The target is a YbjN domain-containing protein from Saprospira.

Target sequence: MFKMVQKYLERIAVPYQIRENKQVFDFEVDAPEGHWACMLLLCGRSGIAFYSVLPFKVPEENRSELALYLMQINNERIFGNFELDQQTGEVRFKTYIDTEAQQLSERMLDRCLLINVSCMQKFLPRIKSKVKQYSAQAA

Starting minibinder sequence: MTFEEFEERFFELYERRIAERGIDPEEMEALSKEILKEFSPDDFETDRDKLLFLLFGLNLPRYYEEWRKRKQ

In silico complex, binder last:
Amino acid sequence: MFKMVQKYLERIAVPYQIRENKQVFDFEVDAPEGHWACMLLLCGRSGIAFYSVLPFKVPEENRSELALYLMQINNERIFGNFELDQQTGEVRFKTYIDTEAQQLSERMLDRCLLINVSCMQKFLPRIKSKVKQYSAQAA
Amino acid sequence: MTFEEFEERFFELYERRIAERGIDPEEMEALSKEILKEFSPDDFETDRDKLLFLLFGLNLPRYYEEWRKRKQ
Repeated sequence: MFKMVQKYLERIAVPYQIRENKQVFDFEVDAPEGHWACMLLLCGRSGIAFYSVLPFKVPEENRSELALYLMQINNERIFGNFELDQQTGEVRFKTYIDTEAQQLSERMLDRCLLINVSCMQKFLPRIKSKVKQYSAQAA
Repeated sequence: MTFEEFEERFFELYERRIAERGIDPEEMEALSKEILKEFSPDDFETDRDKLLFLLFGLNLPRYYEEWRKRKQ
């Protein structure tokens, strides 16, 4: 799995770094909407998780309202979901692949990454706008 | 469109804007982002080409050098 993912990232010309445990590939996306960190995690023998990380932490006072907004987004989606860390304010979008029943393919990786990056690109400006709105209402 | 077609179109615009405006290297990143706004993932048909487009900004210097070699 590790070598397959490494060859895949090289084939799509993604500059990446590998953490010491060889379980995480780190890279970034730079788009007109923003710049954010991404991680591809090898989870056990058959799991791959992909994360896009919101490039700012949500202020503590806005987390409850934003969590409801993120839940609305998640409810409209079949594949992938936003997560909010209540303690830090970090927001992530997760997609994943389970290879227990079938071999990992580049098409599976293409789909997993595309949905993930596309969703963060789409919702990043909306999330930023909501946080500004919530902050203005509190002030 | 395909990613190859996008690449050709992008760098044609990029070089045209540089020739017209005399842009410094420091302004080239801003120019690339301006041009990228003229395109959308929806312009592409395959998941691979959409993904390559979304990740294009990370590899712009490499793609530009490769494009210039082909054009010579």

All structures and binding effects described here are predicted by computation, and none has been measured in the laboratory.

The first mutant of the starting binder is Lys33→Asn/Leu36→Tyr/Lys50→Phe/Leu51→Trp. In the binder's second helix, Lys33 forms a salt bridge with target Asp30 and Leu36 grazes target Pro32; in its third, Lys50 and Leu51 rest against target Leu114 and Leu113, respectively. The combination is predicted to impair binding severely, so the starting design remains the current lead. No reliable binding arrangement emerges. Losing a charge pair while adding three aromatic rings may be responsible, but the effects cannot be separated.

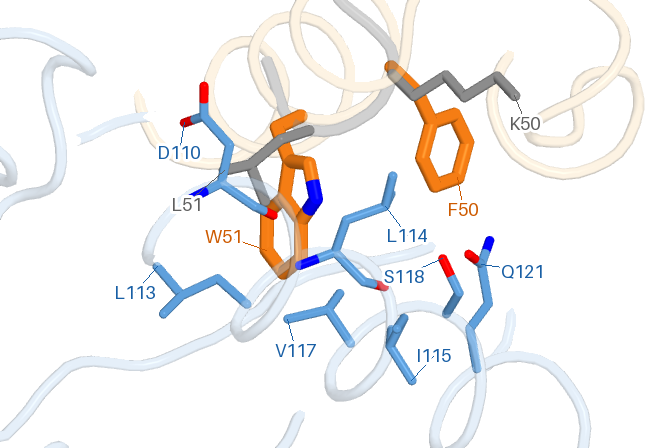
Leu51→Trp and Lys50→Phe, overlaid on the earlier design's pose near target Leu113, Leu114 and Val117, with old side chains gray, new ones orange and target residues blue. These views use one predicted model apiece and draw its polar contacts as dashes; the text counts only contacts that most of the models share.

Asp47→Tyr replaces a third-helix residue that pairs with target Arg111 and lies against target Leu114. In this mutant, predicted binding is far weaker than in the current lead. The binder can no longer be placed with confidence. Tyrosine is bulky and uncharged, which suggests that the site needs a compact, acidic partner for the arginine.

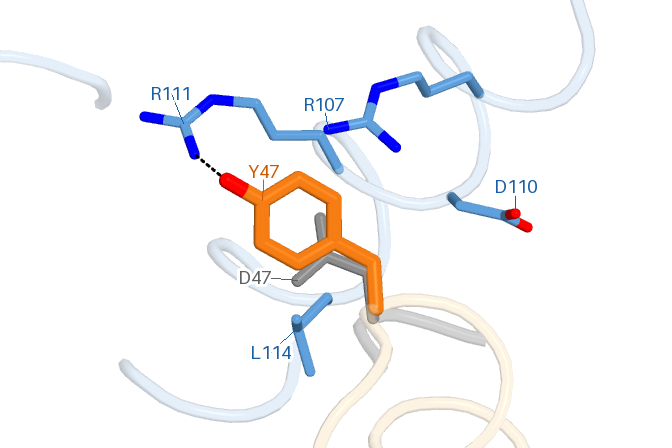
Asp47→Tyr beside target Arg111 and Leu114.

Leu52→Trp enlarges a side chain in the same helix that contacts target Ile12. The change is computed to be destabilizing for binding and is dropped. Tryptophan still meets Ile12, so the contacts do not explain the loss, although its large, rigid ring may fit awkwardly.

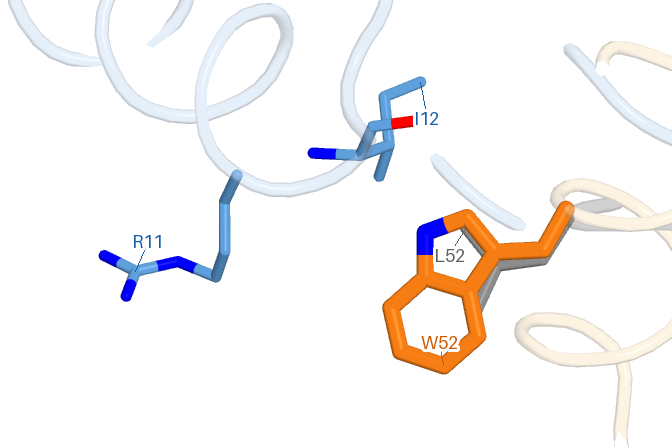
Leu52→Trp beside target Arg11 and Ile12.

Arg48→Gln alters a binder residue that lies against target Ile12 and Asp110 and forms salt bridges with both Glu106 and Asp110. Following this change, the modelled complex is much less stable, and its geometry is uncertain. Glutamine is shorter and neutral, and probably cannot stand in for a cation that reaches two carboxylates.

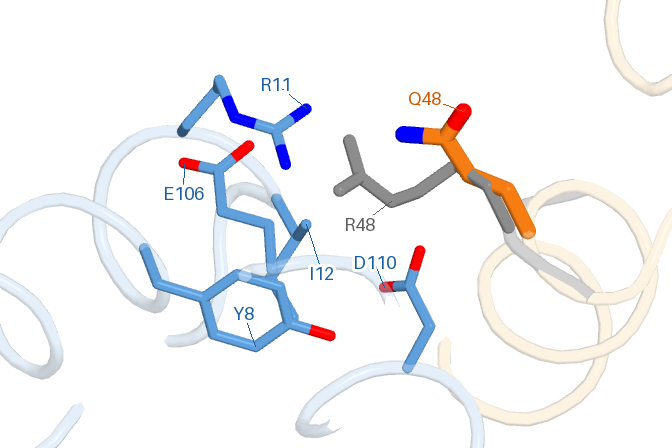
Arg48→Gln near target Ile12, Glu106 and Asp110.

Asp47→Tyr/Lys50→Trp/Leu54→Val/Asn59→Ile runs along the third helix. Asp47 pairs with target Arg111 and, like Lys50, contacts target Leu114. Leu54 covers target Val117 and Ser118, and Asn59 hydrogen-bonds to the backbone of target Ala13. Predicted binding is greatly weakened relative to the current lead, and no dependable pose results. Asp47→Tyr is comparably damaging alone, so little can be learned about the other changes.

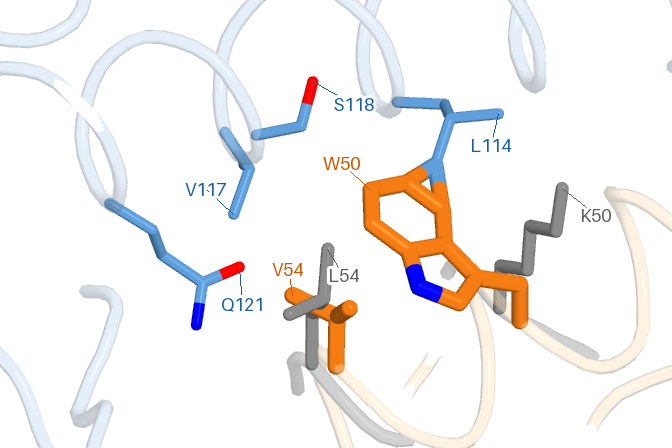
Leu54→Val and Lys50→Trp near target Leu114, Val117 and Ser118.

Leu36→Phe/Asp47→Ser/Arg48→Tyr/Leu55→Arg replaces the binder's charged partners for target Arg111, Glu106 and Asp110, together with two leucines. Leu36 brushes target Pro32, and Leu55 lightly contacts target Ile12, Val14 and Val29. This set is expected to impair binding greatly. The model finds no convincing arrangement, plausibly because the salt bridges from positions 47 and 48 are removed together; a charge among the nonpolar neighbours of position 55 may add to the cost.

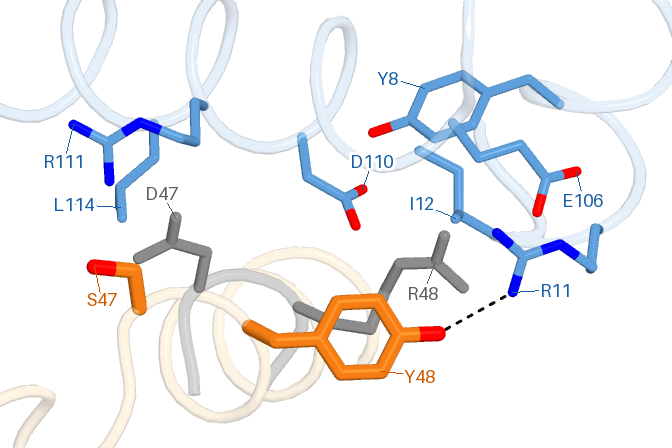
Arg48→Tyr and Asp47→Ser near target Glu106, Asp110 and Arg111.

Lys37→Arg/Leu58→Met changes a second-helix lysine that has no lasting contact with the target and a third-helix leucine that meets target Pro15, Glu28 and Val29. Here predicted binding is stronger, and the mutant becomes the current lead. Arg37 reaches target Pro32, against which the binder's Lys33 and Leu36 now also settle. Met58 retains target Pro15 and Glu28 and exchanges Val29 for Phe27. A flexible methionine may follow the target's strand more easily, while arginine may help enclose the proline, but neither can be credited separately.

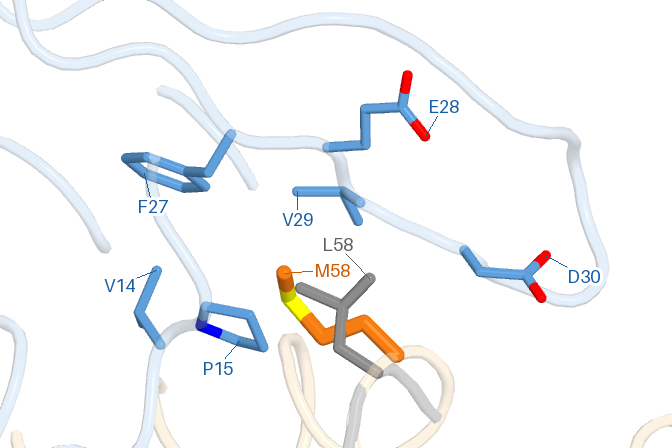
Leu58→Met near target Pro15, Phe27, Glu28 and Val29.

In Arg37→Trp/Leu55→Trp/Asn59→Phe/Tyr63→Trp, the outgoing Arg37 contacts target Pro32, and Asn59 bonds to the backbone of target Ala13. Leu55 skims target Ile12, Val14, Phe27 and Val29, and Tyr63 skims target Ile12 and Ala13. The mutant is computed to be strongly destabilizing for binding and is discarded. Trp55 does engage target Val14, Phe27 and Val29, Phe59 meets Pro15, and Trp63 meets Ala13. However, the backbone hydrogen bond disappears, binder positions 33, 36 and 37 all release target Pro32, and Leu54 leaves target Ser118. The large rings appear to gain local contact at the expense of the overall fit.

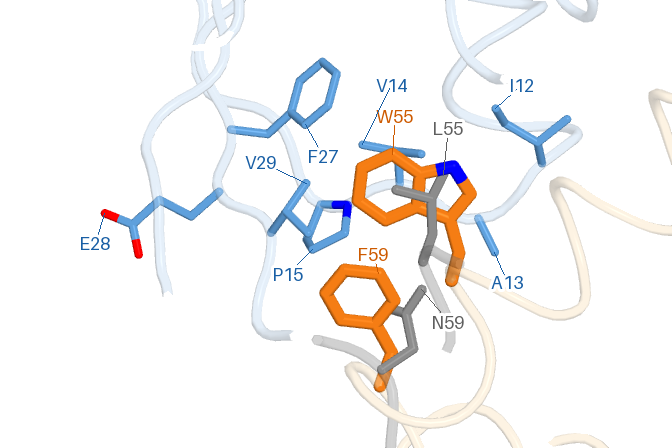
Leu55→Trp and Asn59→Phe near target Ala13, Val14, Pro15, Phe27 and Val29.

Met58→Arg introduces a charge where the binder meets target Pro15, Phe27 and Glu28. After the change, the modelled complex is about equally stable, and methionine is retained. Arginine keeps Pro15 and Glu28, adds a salt bridge to the latter and loses Phe27. The electrostatic gain may simply offset the lost nonpolar contact.

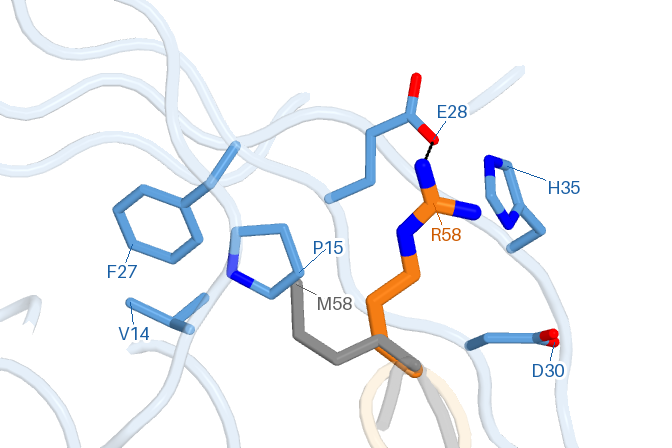
Met58→Arg near target Pro15, Phe27 and Glu28.

Leu51→Phe places a ring at the binder position resting on target Leu113. Relative to the current lead, predicted binding is sharply weakened, and no trustworthy pose is obtained. Since both residues are hydrophobic, shape is the likely cause: this space seems to accommodate leucine but not a broad, flat ring.

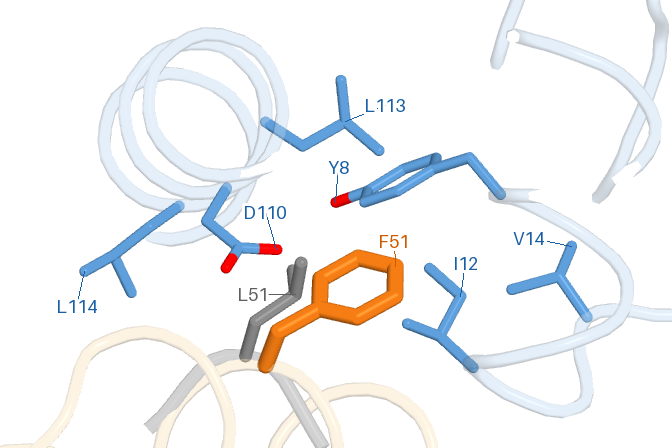
Leu51→Phe, overlaid on the earlier design's pose near target Ile12, Leu113 and Leu114.

Asn59→Thr replaces the binder residue that contacts target Ala13 and hydrogen-bonds to its backbone. The change is predicted to improve binding and is carried forward in the current lead. Threonine stays against Ala13 without the hydrogen bond. Elsewhere, Leu51 gains target Leu114, while Met58 leaves target Pro15 and gains Val29 and Asp30. The compact side chain may let the helix seat more favorably, outweighing the lost bond.

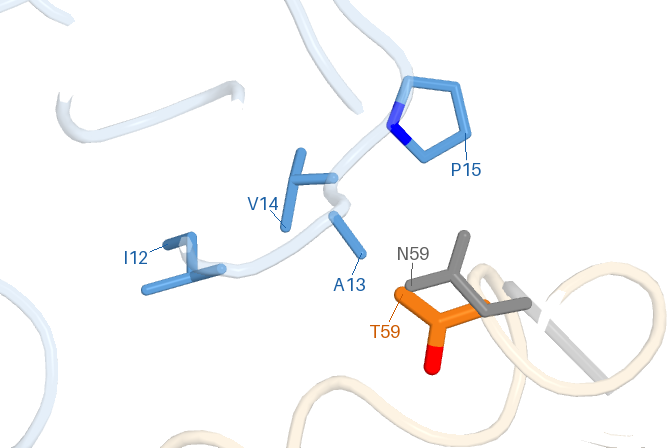
Asn59→Thr beside target Ala13, Val14 and Pro15.

Arg48→Val puts a short, nonpolar residue at the binder position that contacts target Ile12 and bridges Glu106 and Asp110. In this mutant, computed binding is far weaker than in the current lead. Valine only brushes Asp110, and a new contact between that target residue and the binder's Leu51 does not compensate. As with glutamine, the loss of charge and reach is the probable explanation.

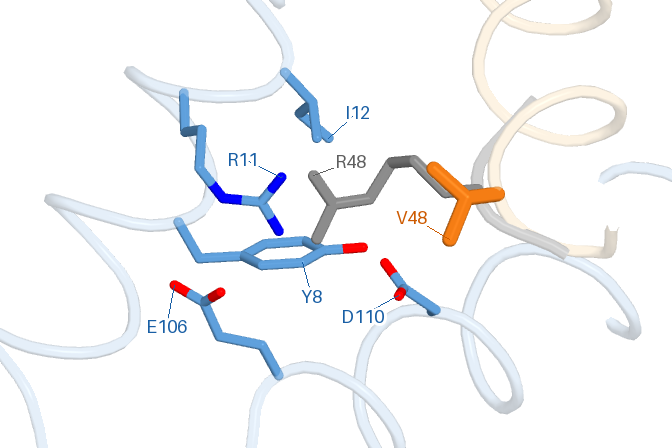
Arg48→Val near target Ile12, Glu106 and Asp110.

Pro25→Glu/Glu29→Asp/Leu52→Arg/Lys69→Arg acts mostly outside the main contacts. The binder's Pro25 and Lys69 have no persistent target partner, Glu29 sits near the like charge of target Asp30, and Leu52 contacts target Ile12. The combination is predicted to be stabilizing for binding, and all four changes enter the current lead. Glu25, Arg52 and Arg69 make no consistent target contact, and Asp29 remains close to Asp30. The contacts therefore do not account for the gain, though they suggest that position 52 need not touch Ile12.

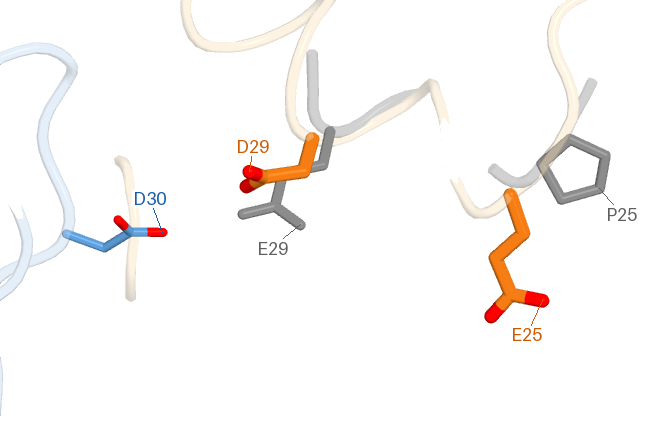
Glu29→Asp and Pro25→Glu, shown with target Asp30.

Leu36→Gln makes one of the binder's contacts with target Pro32 polar. Following this change, the modelled complex is less stable, and leucine stays. Glutamine still meets the proline, and Arg52 and Met58 gain target Ile12 and Phe27, respectively. However, Lys33 loses its salt bridge to target Asp30, Arg37 leaves Pro32, and Leu55 loses a contact with target Val14. The cost may lie in these shifts more than in the glutamine's own contact.

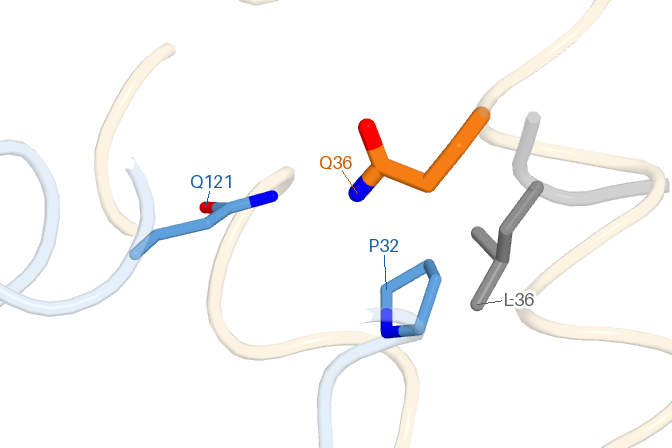
Leu36→Gln near target Pro32 and Gln121.

Leu36→Ile changes the branching of the same side chain beside target Pro32. Predicted binding is essentially unchanged, and the current lead stands. Isoleucine preserves the contact, suggesting that the proline accepts either aliphatic shape.

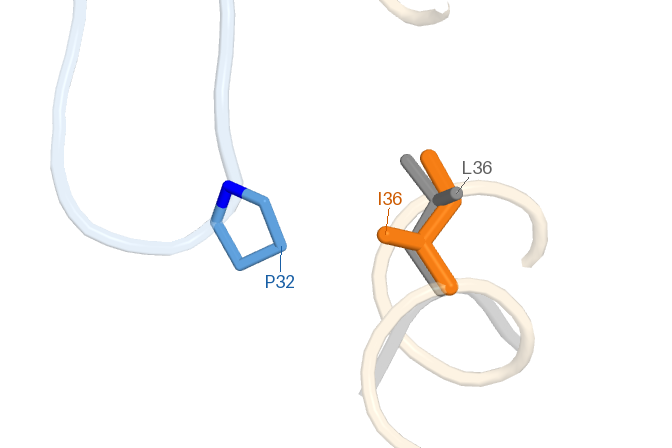
Leu36→Ile beside target Pro32.

Arg48→Met/Leu51→Ile/Gly57→Gln/Tyr63→Gln again concerns the third helix. Arg48 bridges target Glu106 and Asp110, Leu51 contacts target Leu113 and Leu114, Gly57 grazes target Asp30, and Tyr63 lies against target Ala13. These changes are expected to impair binding severely, and the binder's placement becomes unreliable. The loss of Arg48 could suffice, given the single changes at that position, so the other three remain unresolved.

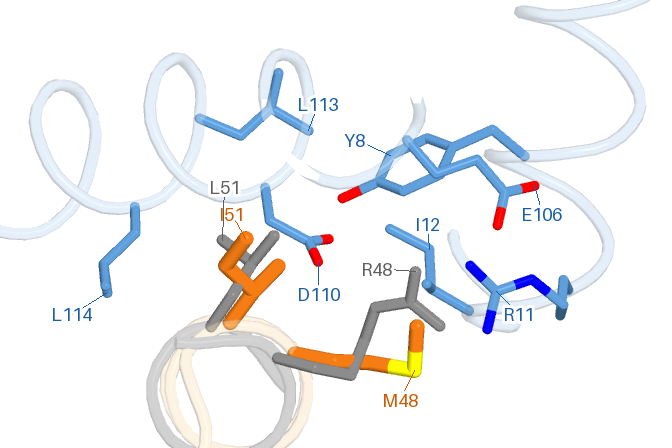
Arg48→Met and Leu51→Ile near target Glu106, Asp110, Leu113 and Leu114.

Asp24→Glu/Met28→Gln alters a loop residue and a second-helix residue of the binder, neither in regular contact with the target. Predicted binding is about as strong as in the current lead, which is kept. The new side chains also stay clear of the target, which probably explains the tolerance.

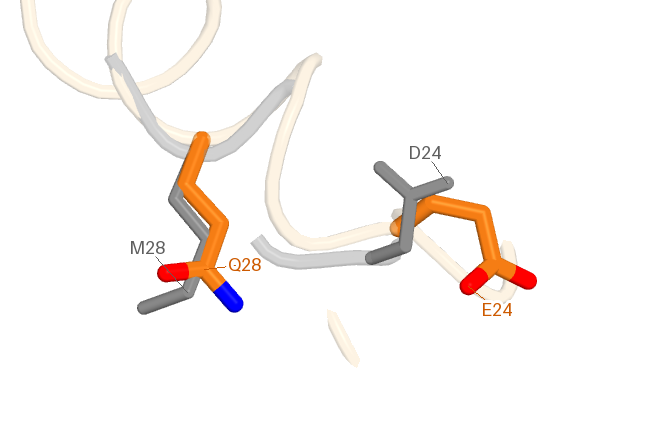
Asp24→Glu and Met28→Gln, with no target residue close enough to be drawn.

Leu36→Gln/Pro61→Ala revisits the leucine against target Pro32 and replaces a third-helix proline that has no stable target partner. The pair is computed to be roughly neutral for binding and is not adopted. Gln36 keeps the Pro32 contact, and Ala61 makes none. Since Leu36→Gln alone is unfavorable, alanine may compensate by regularizing the helix, although it is not tested by itself.

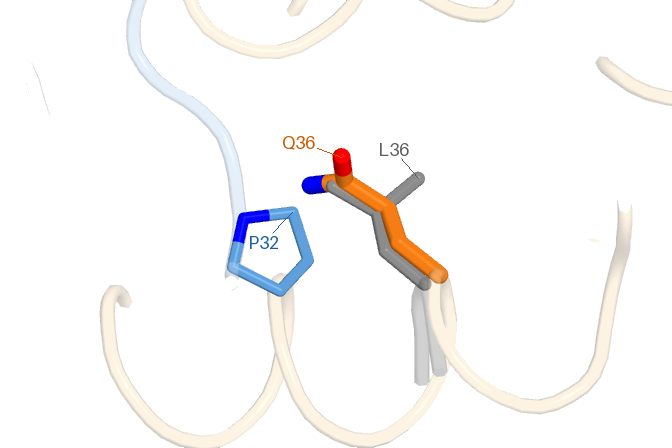
Leu36→Gln beside target Pro32.

The best design overall thus carries Pro25→Glu/Glu29→Asp/Lys37→Arg/Leu52→Arg/Leu58→Met/Asn59→Thr/Lys69→Arg. It is predicted to bind far better than the starting design, and its interface is modelled with confidence.

Final minibinder sequence: MTFEEFEERFFELYERRIAERGIDEEEMDALSKEILREFSPDDFETDRDKLRFLLFGMTLPRYYEEWRRRKQ

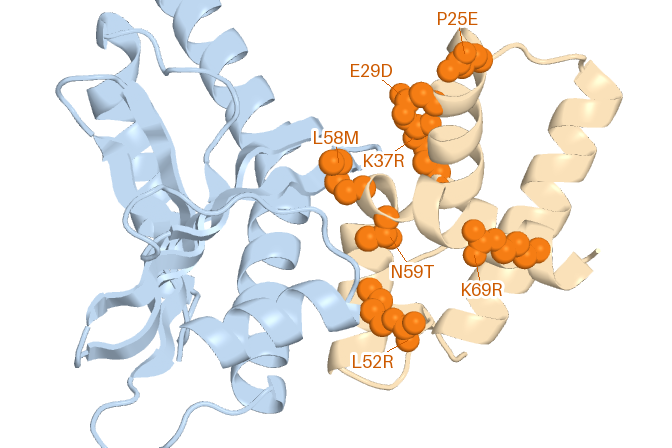
The whole final complex, with the target pale blue, the binder pale orange and side chains that differ from the start as orange spheres.

Against this target, the predictions favor an interface carried by the binder's third helix. Its clearest requirements are an acidic Asp47 for target Arg111, a long, positive Arg48 for target Glu106 and Asp110, and an aliphatic Leu51 against target Leu113 and Leu114. Lys50, Leu54 and Leu55 extend this surface over target Leu114, Val117, Ser118 and Val14, though they are never changed individually. Position 58 accepts a long, flexible methionine or arginine near target Glu28. At position 59, threonine is preferred to asparagine beside target Ala13, which the binder's Arg62 and Tyr63 also contact.

In the second helix, the favored arrangement has Lys33 paired with target Asp30 and joining Arg37 and a leucine or isoleucine at position 36 around target Pro32. The predictions argue against removing the charges at positions 47 and 48, against phenylalanine at 51 or tryptophan at 52, and against adding several large aromatic rings at once.